Side-chain swaps in an antibody Fv designed against a bacterial nucleotidyltransferase

The starting design is an antibody Fv whose heavy chain (HC) and light chain (LC) sit mainly along one helix of the target, a bacterial nucleotidyltransferase. All structures and outcomes described here are computed predictions, and none has been measured.

Target sequence: MIHAGNNMTELTESKLVEITERLVHALHPKQVVLFGSHAWGQPHKDSDADLLVIVEKEGEPGYRLAQQAYRALYGVRYPCDVIVHTAEEVERAKQVKTSLLRRIVEQGRVLYG

Starting design: VH: QVQLVQSGAEVKKPGSSVKVSCKASGGTLNEYGIGWVRQAPGQGLEWMGVIFRTVRYTDYPQRFQGRVTITADESTATAYMELRSLRSDDTAVYYCARIDFLPEGGSVPLYWGQGTLVTVSS VL: DIQMTQSPSSLSASVGDRVTITCRASDMDDYDLNWYQHKPGEAPKLLIYSASTLQTGVPSRFSGSGSGTDFTLTINNLQPEDFATYYCQQGDPTPWSFGGGTKVEIK

Here is the predicted structure of the unmutated complex.
């Protein structure tokens, strides 16, 4: 997480575009979804940009996909928290009423996909 | 190497519109932003707007809001800038640029088209 | 929209000189300030991005500095090919904007 100082506490639309484009270029996902306080709450100066990246499938473990996501965001001057899941994992999680993934898909802001 | 090839020079009458094209060599504009910049005779560079098609985002400076439309057609790897209600002070060279992400952050117009002269006269 | 105030609008210099161009943003955003060189009949050329990072292939006699609202492009040991117009450009947030330009002329 990089803390960018006074003028970088606001998550602008153009910063969201940069974040999203970097993730799309690196992971070629099915969707990218913004969640958390920037999507459904009241963000404050220390609020991360919370992102779900949904990929089509994969043989790689989730932690490796997350590493790829964080690598793609190297140089972005806004703190990001990224989780990566397959579309299959998201479909299974949607069957659980209290799951975070279900809430993200239903109430999050779709940035790509 | 990335090349952006723009449509040819145009002569237009006041009140009409112009649509300038910008084609990426190598056949893709997916995953990149495209910006448009103009320079009128004796004037500086001026942003007209940007499109990031993959995330369905466009934005224009206030002075062009309502007069300019930037679009992209990924099947032909071509971006377009349409400027409406032309006036004589819209005479300028118009450039497209591909927006790249660089390692130290930010989005920059790194690769530029050759420019398109649009002349507006009665 | 962010306004960029660039000064001077023109300057005269000799080969070998050190020149300094300044740019002031109406709002703080020092990580996305870029500098361009522009010559008639050519597309603009990126020199510096993120206020101080030198673009690949640009001579080290070019440097950028500054933060907040005040930024500087410095050209050391001015060469004949450096006579051109220079622009600062704000690149976050959109819409982006250019400064008014600084024409560097031979003395």
């Amino acid at each position: 997480m990089i803390h960018a100082g006074n003028n970088m506490t606001e998550l602008t639309e153009s910063k969201l575009v940069e974040i999203t484009e970097r993730l799309v270029h690196a992971l070629h996902p099915k969707q990218v979804v913004l969640f958390g306080s920037h999507a459904w709450g009241q963000p404050h100066k220390d609020s991360d940009a919370d992102l779900l990246v949904i990929v089509e499938k994969e043989g790689e473990p989730g932690y490796r996909l997350a590493q790829q996501a964080y690598r793609a965001l190297y140089g972005v001057r806004y703190p990001c928290d990224v989780i990566v899941h397959t579309a299959e994992e998201v479909e299974r999680a949607k069957q659980v009423k209290t799951s975070l993934l279900r809430r993200i898909v239903e109430q999050g802001r779709v940035l790509y996909g | 190497q990335v090349q952006l090839v723009q449509s040819g020079a145009e002569v237009k009458k006041p009140g009409s519109s112009v649509k300038v094209s910008c084609k990426a060599s190598g056949g893709t504009l997916n995953e990149y932003g495209i910006g448009w910049v103009r320079q009128a005779p004796g004037q500086g560079l001026e942003w007209m707007g940007v499109i990031f098609r993959t995330v369905r985002y466009t934005d224009y400076p206030q002075r062009f809001q309502g007069r300019v439309t930037i679009t992209a057609d990924e099947s032909t790897a071509t971006a377009y800038m349409e400027l409406r209600s032309l006036r004589s002070d819209d005479t300028a060279v118009y450039y497209c640029a591909r927006i790249d992400f660089l390692p130290e952050g930010g989005s920059v117009p790194l690769y530029w088209g050759q420019g398109t002269l649009v002349t507006v006269s009665s | 929209d962010i306004q960029m105030t660039q000064s001077p609008s023109s300057l005269s210099a000799s080969v070998g000189d050190r020149v300094t161009i300044t740019c002031r943003a109406s709002d703080m955003d020092d990580y996305d300030l870029n500098w361009y060189q522009h010559k008639p009949g050519e597309a603009p050329k990126l020199l510096i991005y993120s206020a101080s990072t030198l673009q690949t292939g640009v001579p080290s006699r070019f440097s950028g500095s500054g933060s907040g609202t005040d930024f500087t492009l410095t050209i050391n040991n001015l060469q004949p090919e450096d006579f051109a117009t220079y622009y600062c450009q704000q690149g976050d947030p959109t819409p982006w904007s250019f400064g008014g330009g600084t024409k560097v002329e031979i003395k």

Numbering is sequential along each chain, and residues without an HC or LC prefix belong to the target. In CDR-H2, HC F52 rests against V17 and E21, HC T54 against Y112, HC V55 against V17 and T20, and HC Y57 against E13 and V17. In CDR-H3, HC F101 lies across E18, E21 and R22, while the backbones of HC L102 and HC G106 hydrogen-bond to R22 and E18, respectively. HC E31, in CDR-H1, hydrogen-bonds to H25.

CDR-L3 covers the start of the helix. LC D92 hydrogen-bonds to T12 and S14 and forms a salt bridge with K15, LC P93 leans on T12, and LC T94 meets S14 through packing and a backbone hydrogen bond. Each mutant is built on and compared with the reference, meaning the best design so far.

As modelled, HC T54V appears to compromise binding. The threonine lies against Y112, and valine keeps its branched shape while trading a hydroxyl for a methyl. The mutant has no reliable pose, so contacts cannot explain the cost of so small a change.

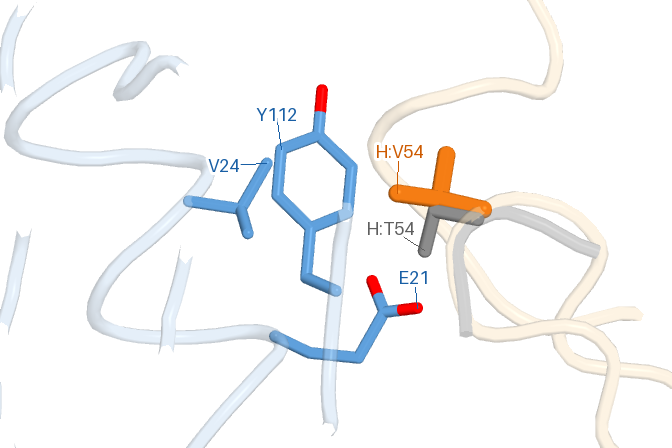
HC T54V beside E21, V24 and Y112, with the old side chain in gray, the new one in orange and target residues in blue. These views use one predicted model apiece and draw its polar contacts as dashes; only those that persist from model to model count as bonds in the text.

For HC F52I, HC T54D and LC Y31W together, predicted affinity is severely compromised. The swaps remove the ring over V17 and E21, put a charge beside Y112 and enlarge a CDR-L1 residue that has no lasting target contact. Aspartate may be unwelcome near the acidic E21, but the pose is uncertain and the effects cannot be separated here.

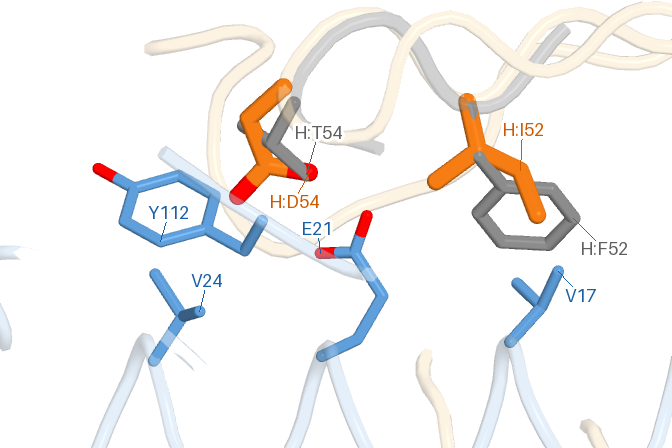
HC T54D and HC F52I overlaid on the reference pose, with V17, E21, V24 and Y112.

LC D92Y is a probable large impairment in the model. Tyrosine lacks the charge that pairs the aspartate with K15, and it needs more room beside T12 and S14. No dependable placement emerges to show what it does instead.

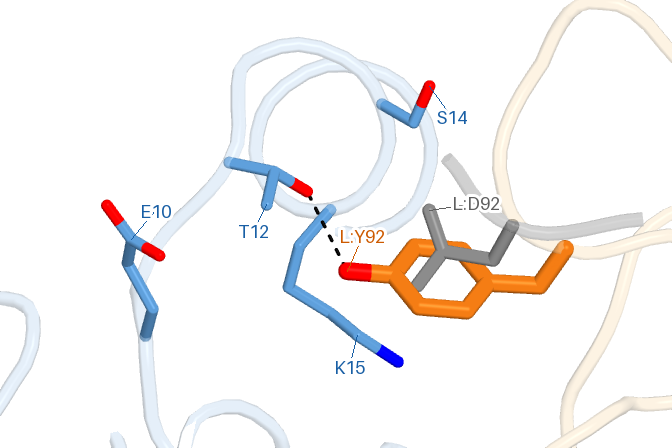
LC D92Y with E10, T12, S14 and K15.

The takeaway for HC F52I alone is that predicted binding deteriorates sharply. Phenylalanine offers a broad, flat face to V17 and E21, which a branched isoleucine presumably cannot reproduce. The mutant's own contacts are unresolved.

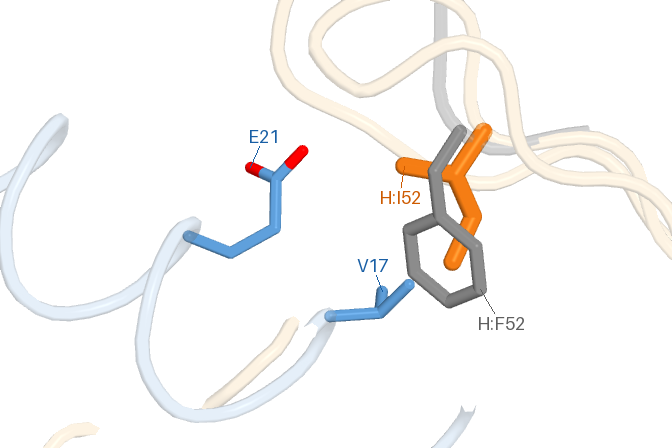
HC F52I with V17 and E21.

According to the prediction, the mutant combining HC T54V, HC V55A and LC D92Y binds better than the reference. HC V54 now nestles against E21 and V24 as well as Y112. HC A55 keeps V17 and T20 and adds packing and a backbone hydrogen bond to E21. LC Y92 gives up the salt bridge but still hydrogen-bonds to T12 and lies along S14 and K15. Elsewhere, LC D30 gains a salt bridge to R77, LC T94 exchanges its S14 packing for a further hydrogen bond, and the bonds from HC E31 to H25 and HC G106 to E18 disappear.

HC T54V and LC D92Y are each unfavorable alone, so context matters. The smaller alanine may let CDR-H2 settle closer to the helix, although no mutant isolates it. All three swaps enter the reference.

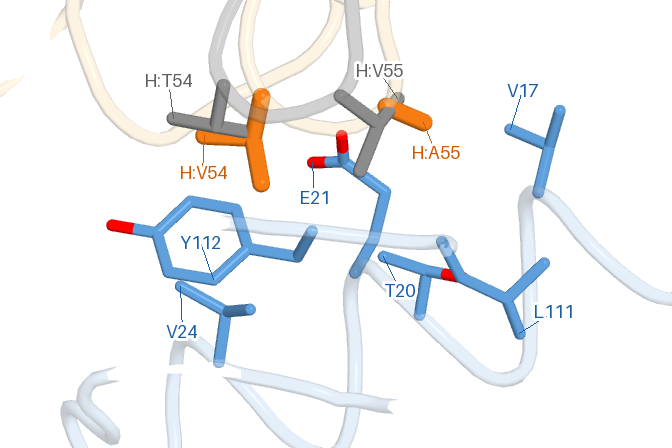
HC V55A and HC T54V with V17, T20, E21, V24, L111 and Y112.

Consider HC F52R, which is predicted to hurt binding badly. Arginine might seem a natural partner for E21, but it replaces the ring that also covers the nonpolar V17, and the complex cannot be placed with confidence. Together with the isoleucine result, this suggests a need for an aromatic face.

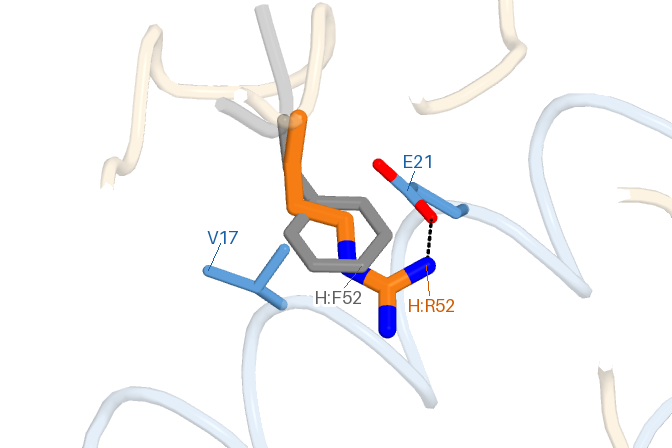
HC F52R with V17 and E21.

As computed, the combination of HC Y57D, HC F101N and LC Y92I appears to compromise binding greatly. It strips rings from V17, from the E18, E21 and R22 patch, and from S14 and K15. Lost packing along the helix is a plausible cause, but there is no trustworthy pose and no single swap can be blamed.

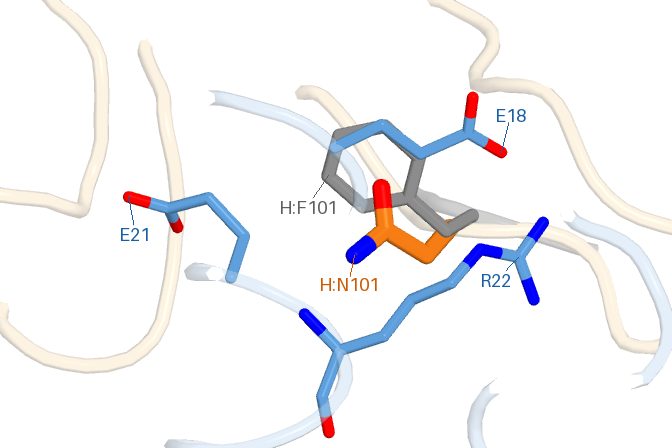
HC F101N overlaid on the reference pose, with E18, E21 and R22.

For HC Y32L, expected affinity is heavily compromised. In the reference this CDR-H1 tyrosine rests against H25, whereas leucine keeps no consistent hold on the target. Contact between the rings probably matters at this end of the helix.

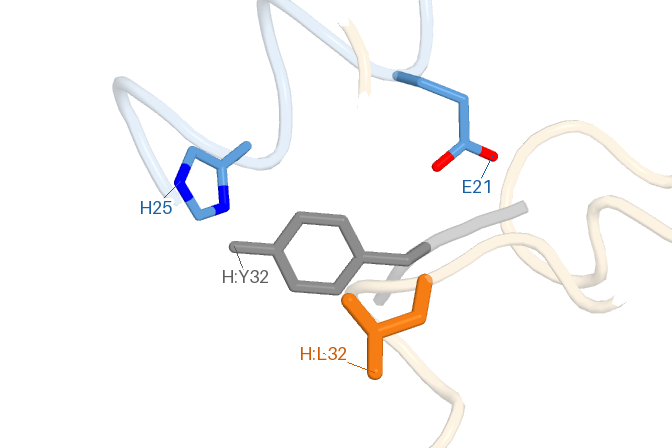
HC Y32L with E21 and H25.

HC F101N with LC Y31D and LC Y92D is a probable impairment in the model. The restored LC D92 recovers its original polar contacts, and LC D31 only grazes R77, as the tyrosine does. HC Y57 regains E13, HC G106 regains E18, and LC D30 pairs with K15. Against this, HC N101 retains only R22, and hydrogen bonds from HC A55 to E21 and LC T94 to S14 are lost. The added contacts apparently do not make up for these losses and the missing rings.

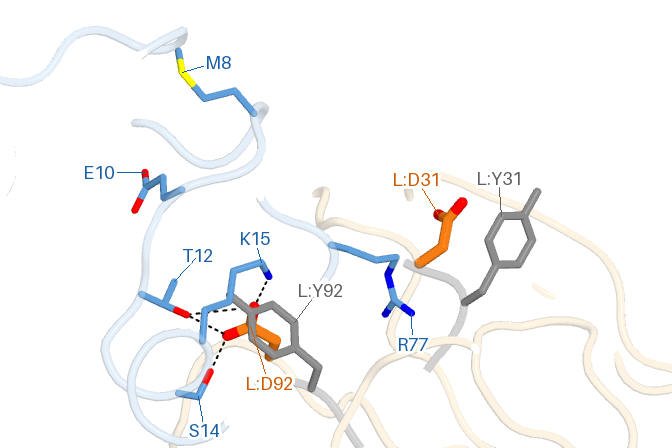
LC Y92D and LC Y31D with M8, E10, T12, S14, K15 and R77.

The upshot of LC P93M is that modelled binding deteriorates steeply. The proline only brushes S14, yet the methionine mutant has no reliable pose. Proline restricts the backbone, so its role may be to shape CDR-L3 for the residues on either side.

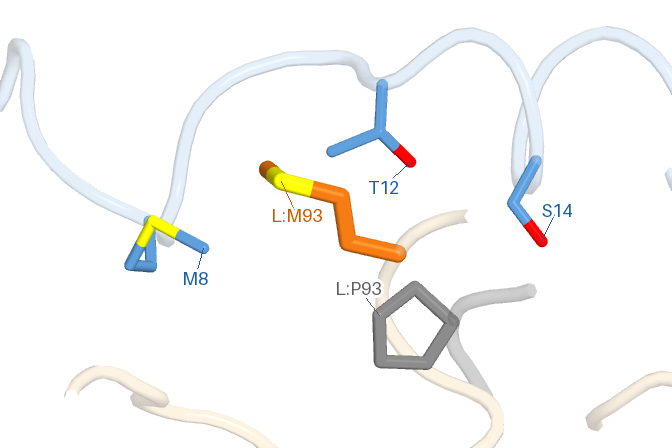
LC P93M with M8, T12 and S14.

According to the prediction, the LC D27Q mutant binds worse than the reference. Neither side chain at this CDR-L1 position engages the target steadily, and HC E31 even regains its hydrogen bond to H25. The contacts do not explain the decline.

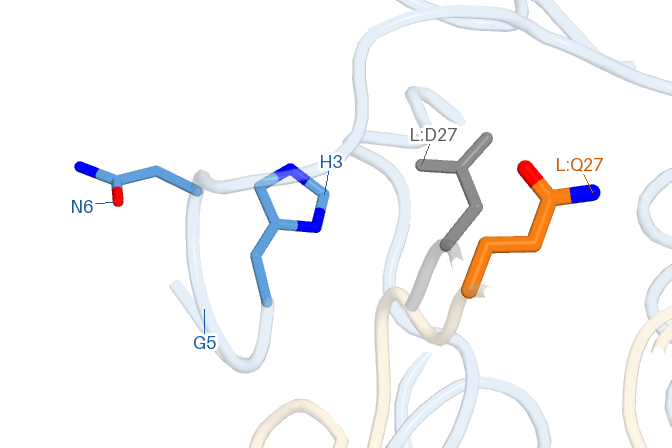
LC D27Q with H3, G5 and N6.

Consider LC T94Y, which is predicted to help binding greatly. The backbone hydrogen bond to S14 persists, while the threonine's side-chain bond gives way to tyrosine packing on the same residue. HC F101 loses touch with R22. The ring may cover the start of the helix more fully, though these modest changes hardly account for the size of the gain. The swap joins the reference.

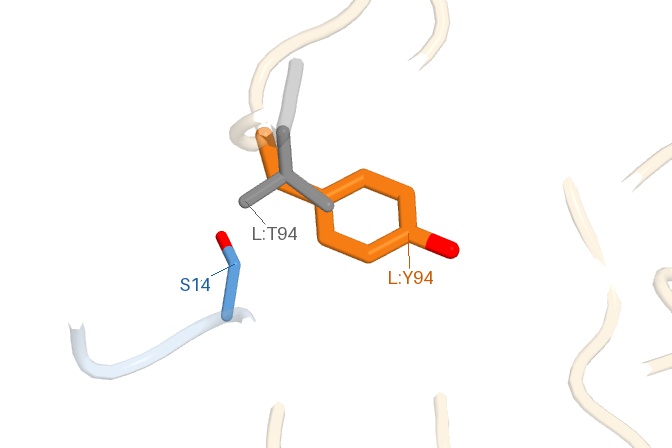
LC T94Y with S14.

As modelled, HC V54T with HC G106Y and LC Y31F appears to compromise binding severely. Threonine returns a hydroxyl to where valine meets E21, V24 and Y112. Tyrosine adds bulk where glycine skims E18 and R22, and the LC swap alters a residue with no stable contact. Crowding in CDR-H3 is one possible cause, but the pose is unresolved and the swaps are confounded.

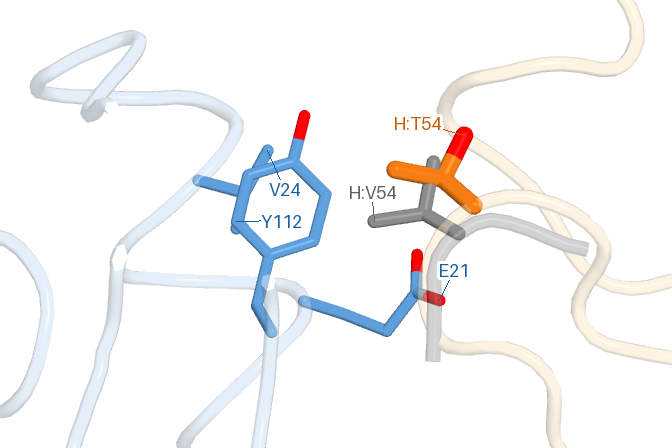
HC V54T overlaid on the reference pose, with E21, V24 and Y112.

For HC N30Y, HC F52I and HC L102E together, computed affinity is strongly compromised. In the reference, HC N30 scarcely reaches E21, HC F52 covers V17 and E21, and HC L102 bonds to R22 through its backbone. The mutant cannot be placed reliably. HC F52I is a likely contributor given its earlier effect alone, though the other swaps may add to it.

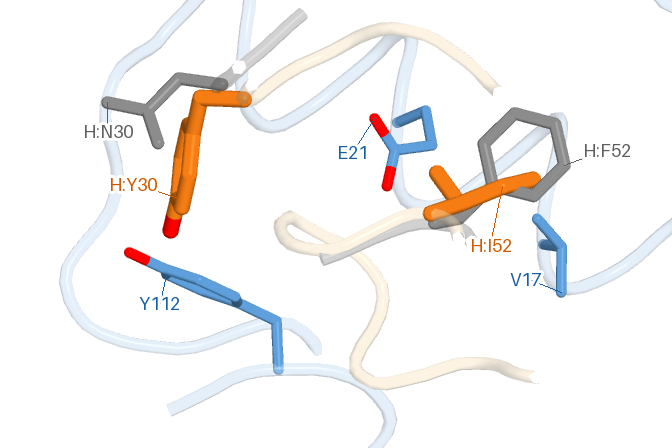
HC F52I and HC N30Y overlaid on the reference pose, with V17, E21 and Y112.

HC L102P is a probable improvement in the model. Proline preserves the backbone hydrogen bond to R22, which also gains packing from HC F101 and a backbone bond from HC G106. HC Y32 settles against H25 again. The leucine side chain seems dispensable, and proline may hold CDR-H3 in a shape that suits R22. This swap is carried into the reference.

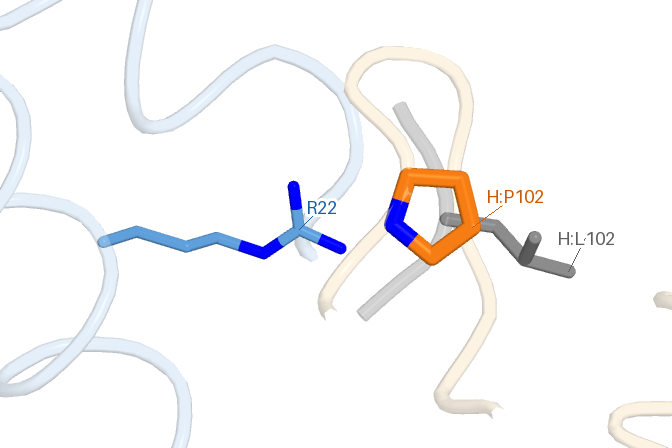
HC L102P with R22.

The takeaway for LC Y31N is that predicted binding holds about steady. Both side chains make only glancing contact with R77, consistent with a peripheral position. The reference keeps its tyrosine.

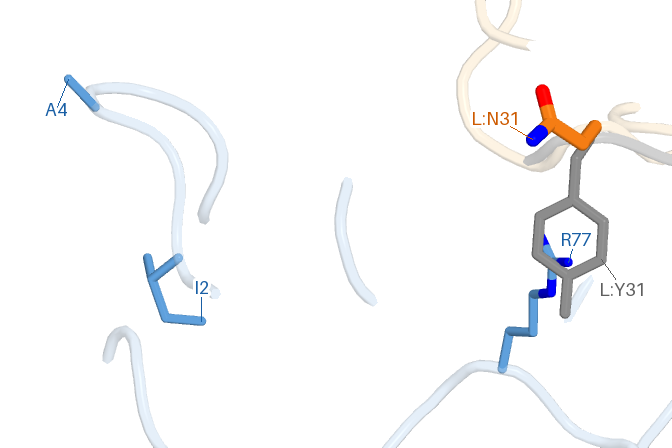
LC Y31N with I2, A4 and R77.

According to the prediction, the mutant carrying HC R56H, HC F101T and LC M28N binds far worse than the reference. HC T101 keeps R22 but no longer reaches E18 or E21. HC R56H shifts a marginal contact from G113 to L111, and LC position 28 has no steady contact either way. HC A55 also loses its bond to E21, and LC D30 its packing against R77. The missing phenylalanine is the most direct explanation, although it is never swapped alone.

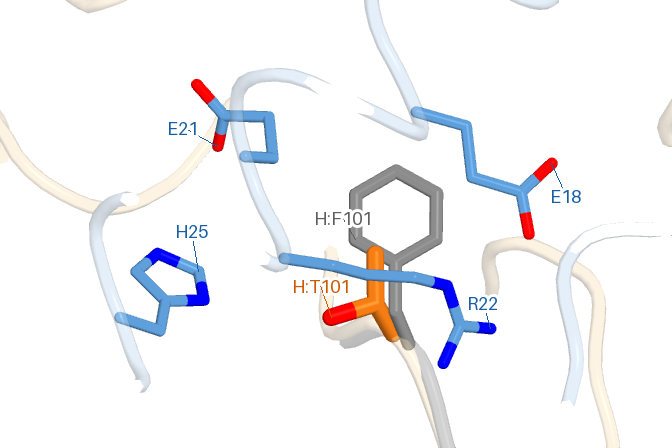
HC F101T with E18, E21, R22 and H25.

The best design overall carries HC T54V, HC V55A, HC L102P, LC D92Y and LC T94Y. It is predicted to bind far better than the starting design, and its interface is modelled with confidence.

Final design: VH: QVQLVQSGAEVKKPGSSVKVSCKASGGTLNEYGIGWVRQAPGQGLEWMGVIFRVARYTDYPQRFQGRVTITADESTATAYMELRSLRSDDTAVYYCARIDFPPEGGSVPLYWGQGTLVTVSS VL: DIQMTQSPSSLSASVGDRVTITCRASDMDDYDLNWYQHKPGEAPKLLIYSASTLQTGVPSRFSGSGSGTDFTLTINNLQPEDFATYYCQQGYPYPWSFGGGTKVEIK

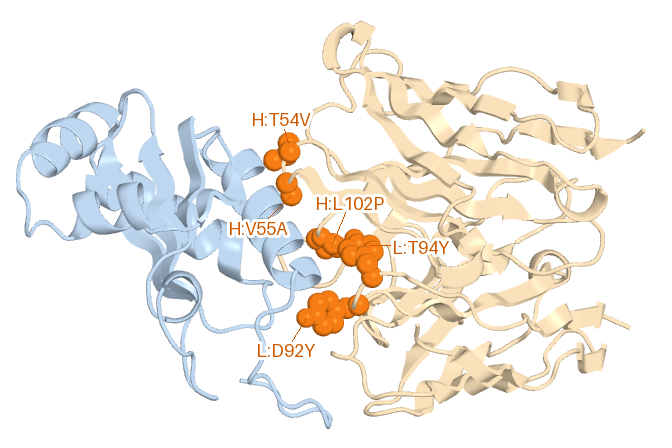
The whole final complex, with the target in pale blue, the binder in pale orange and side chains that differ from the start as orange spheres.

Although the target helix is rich in charged residues, the predictions favor covering it with aromatic rings. These are LC Y92 and LC Y94 around T12, S14 and K15, HC Y57 on V17, HC F52 on V17 and E21, HC F101 across E18, E21 and R22, and HC Y32 on H25. Single swaps support this most directly for HC F52, HC Y32 and LC Y94. Compact nonpolar side chains suit HC positions 54 and 55, facing V17, T20, E21, V24 and Y112, but their benefit is seen only together and alongside LC Y92.

Much of the favored hydrogen bonding comes from the backbone: HC A55 to E21, HC P102 and HC G106 to R22, HC E31 to H25, and HC P103 to G75. LC D30 supplies an acid beside K15 and R77. The predictions favor proline at HC 102 and LC 93, probably for loop shape. They disfavor trading the interface rings for aliphatic, small polar or charged side chains, and they caution against assuming that residues with little contact, such as LC P93 and LC D27, are free to change.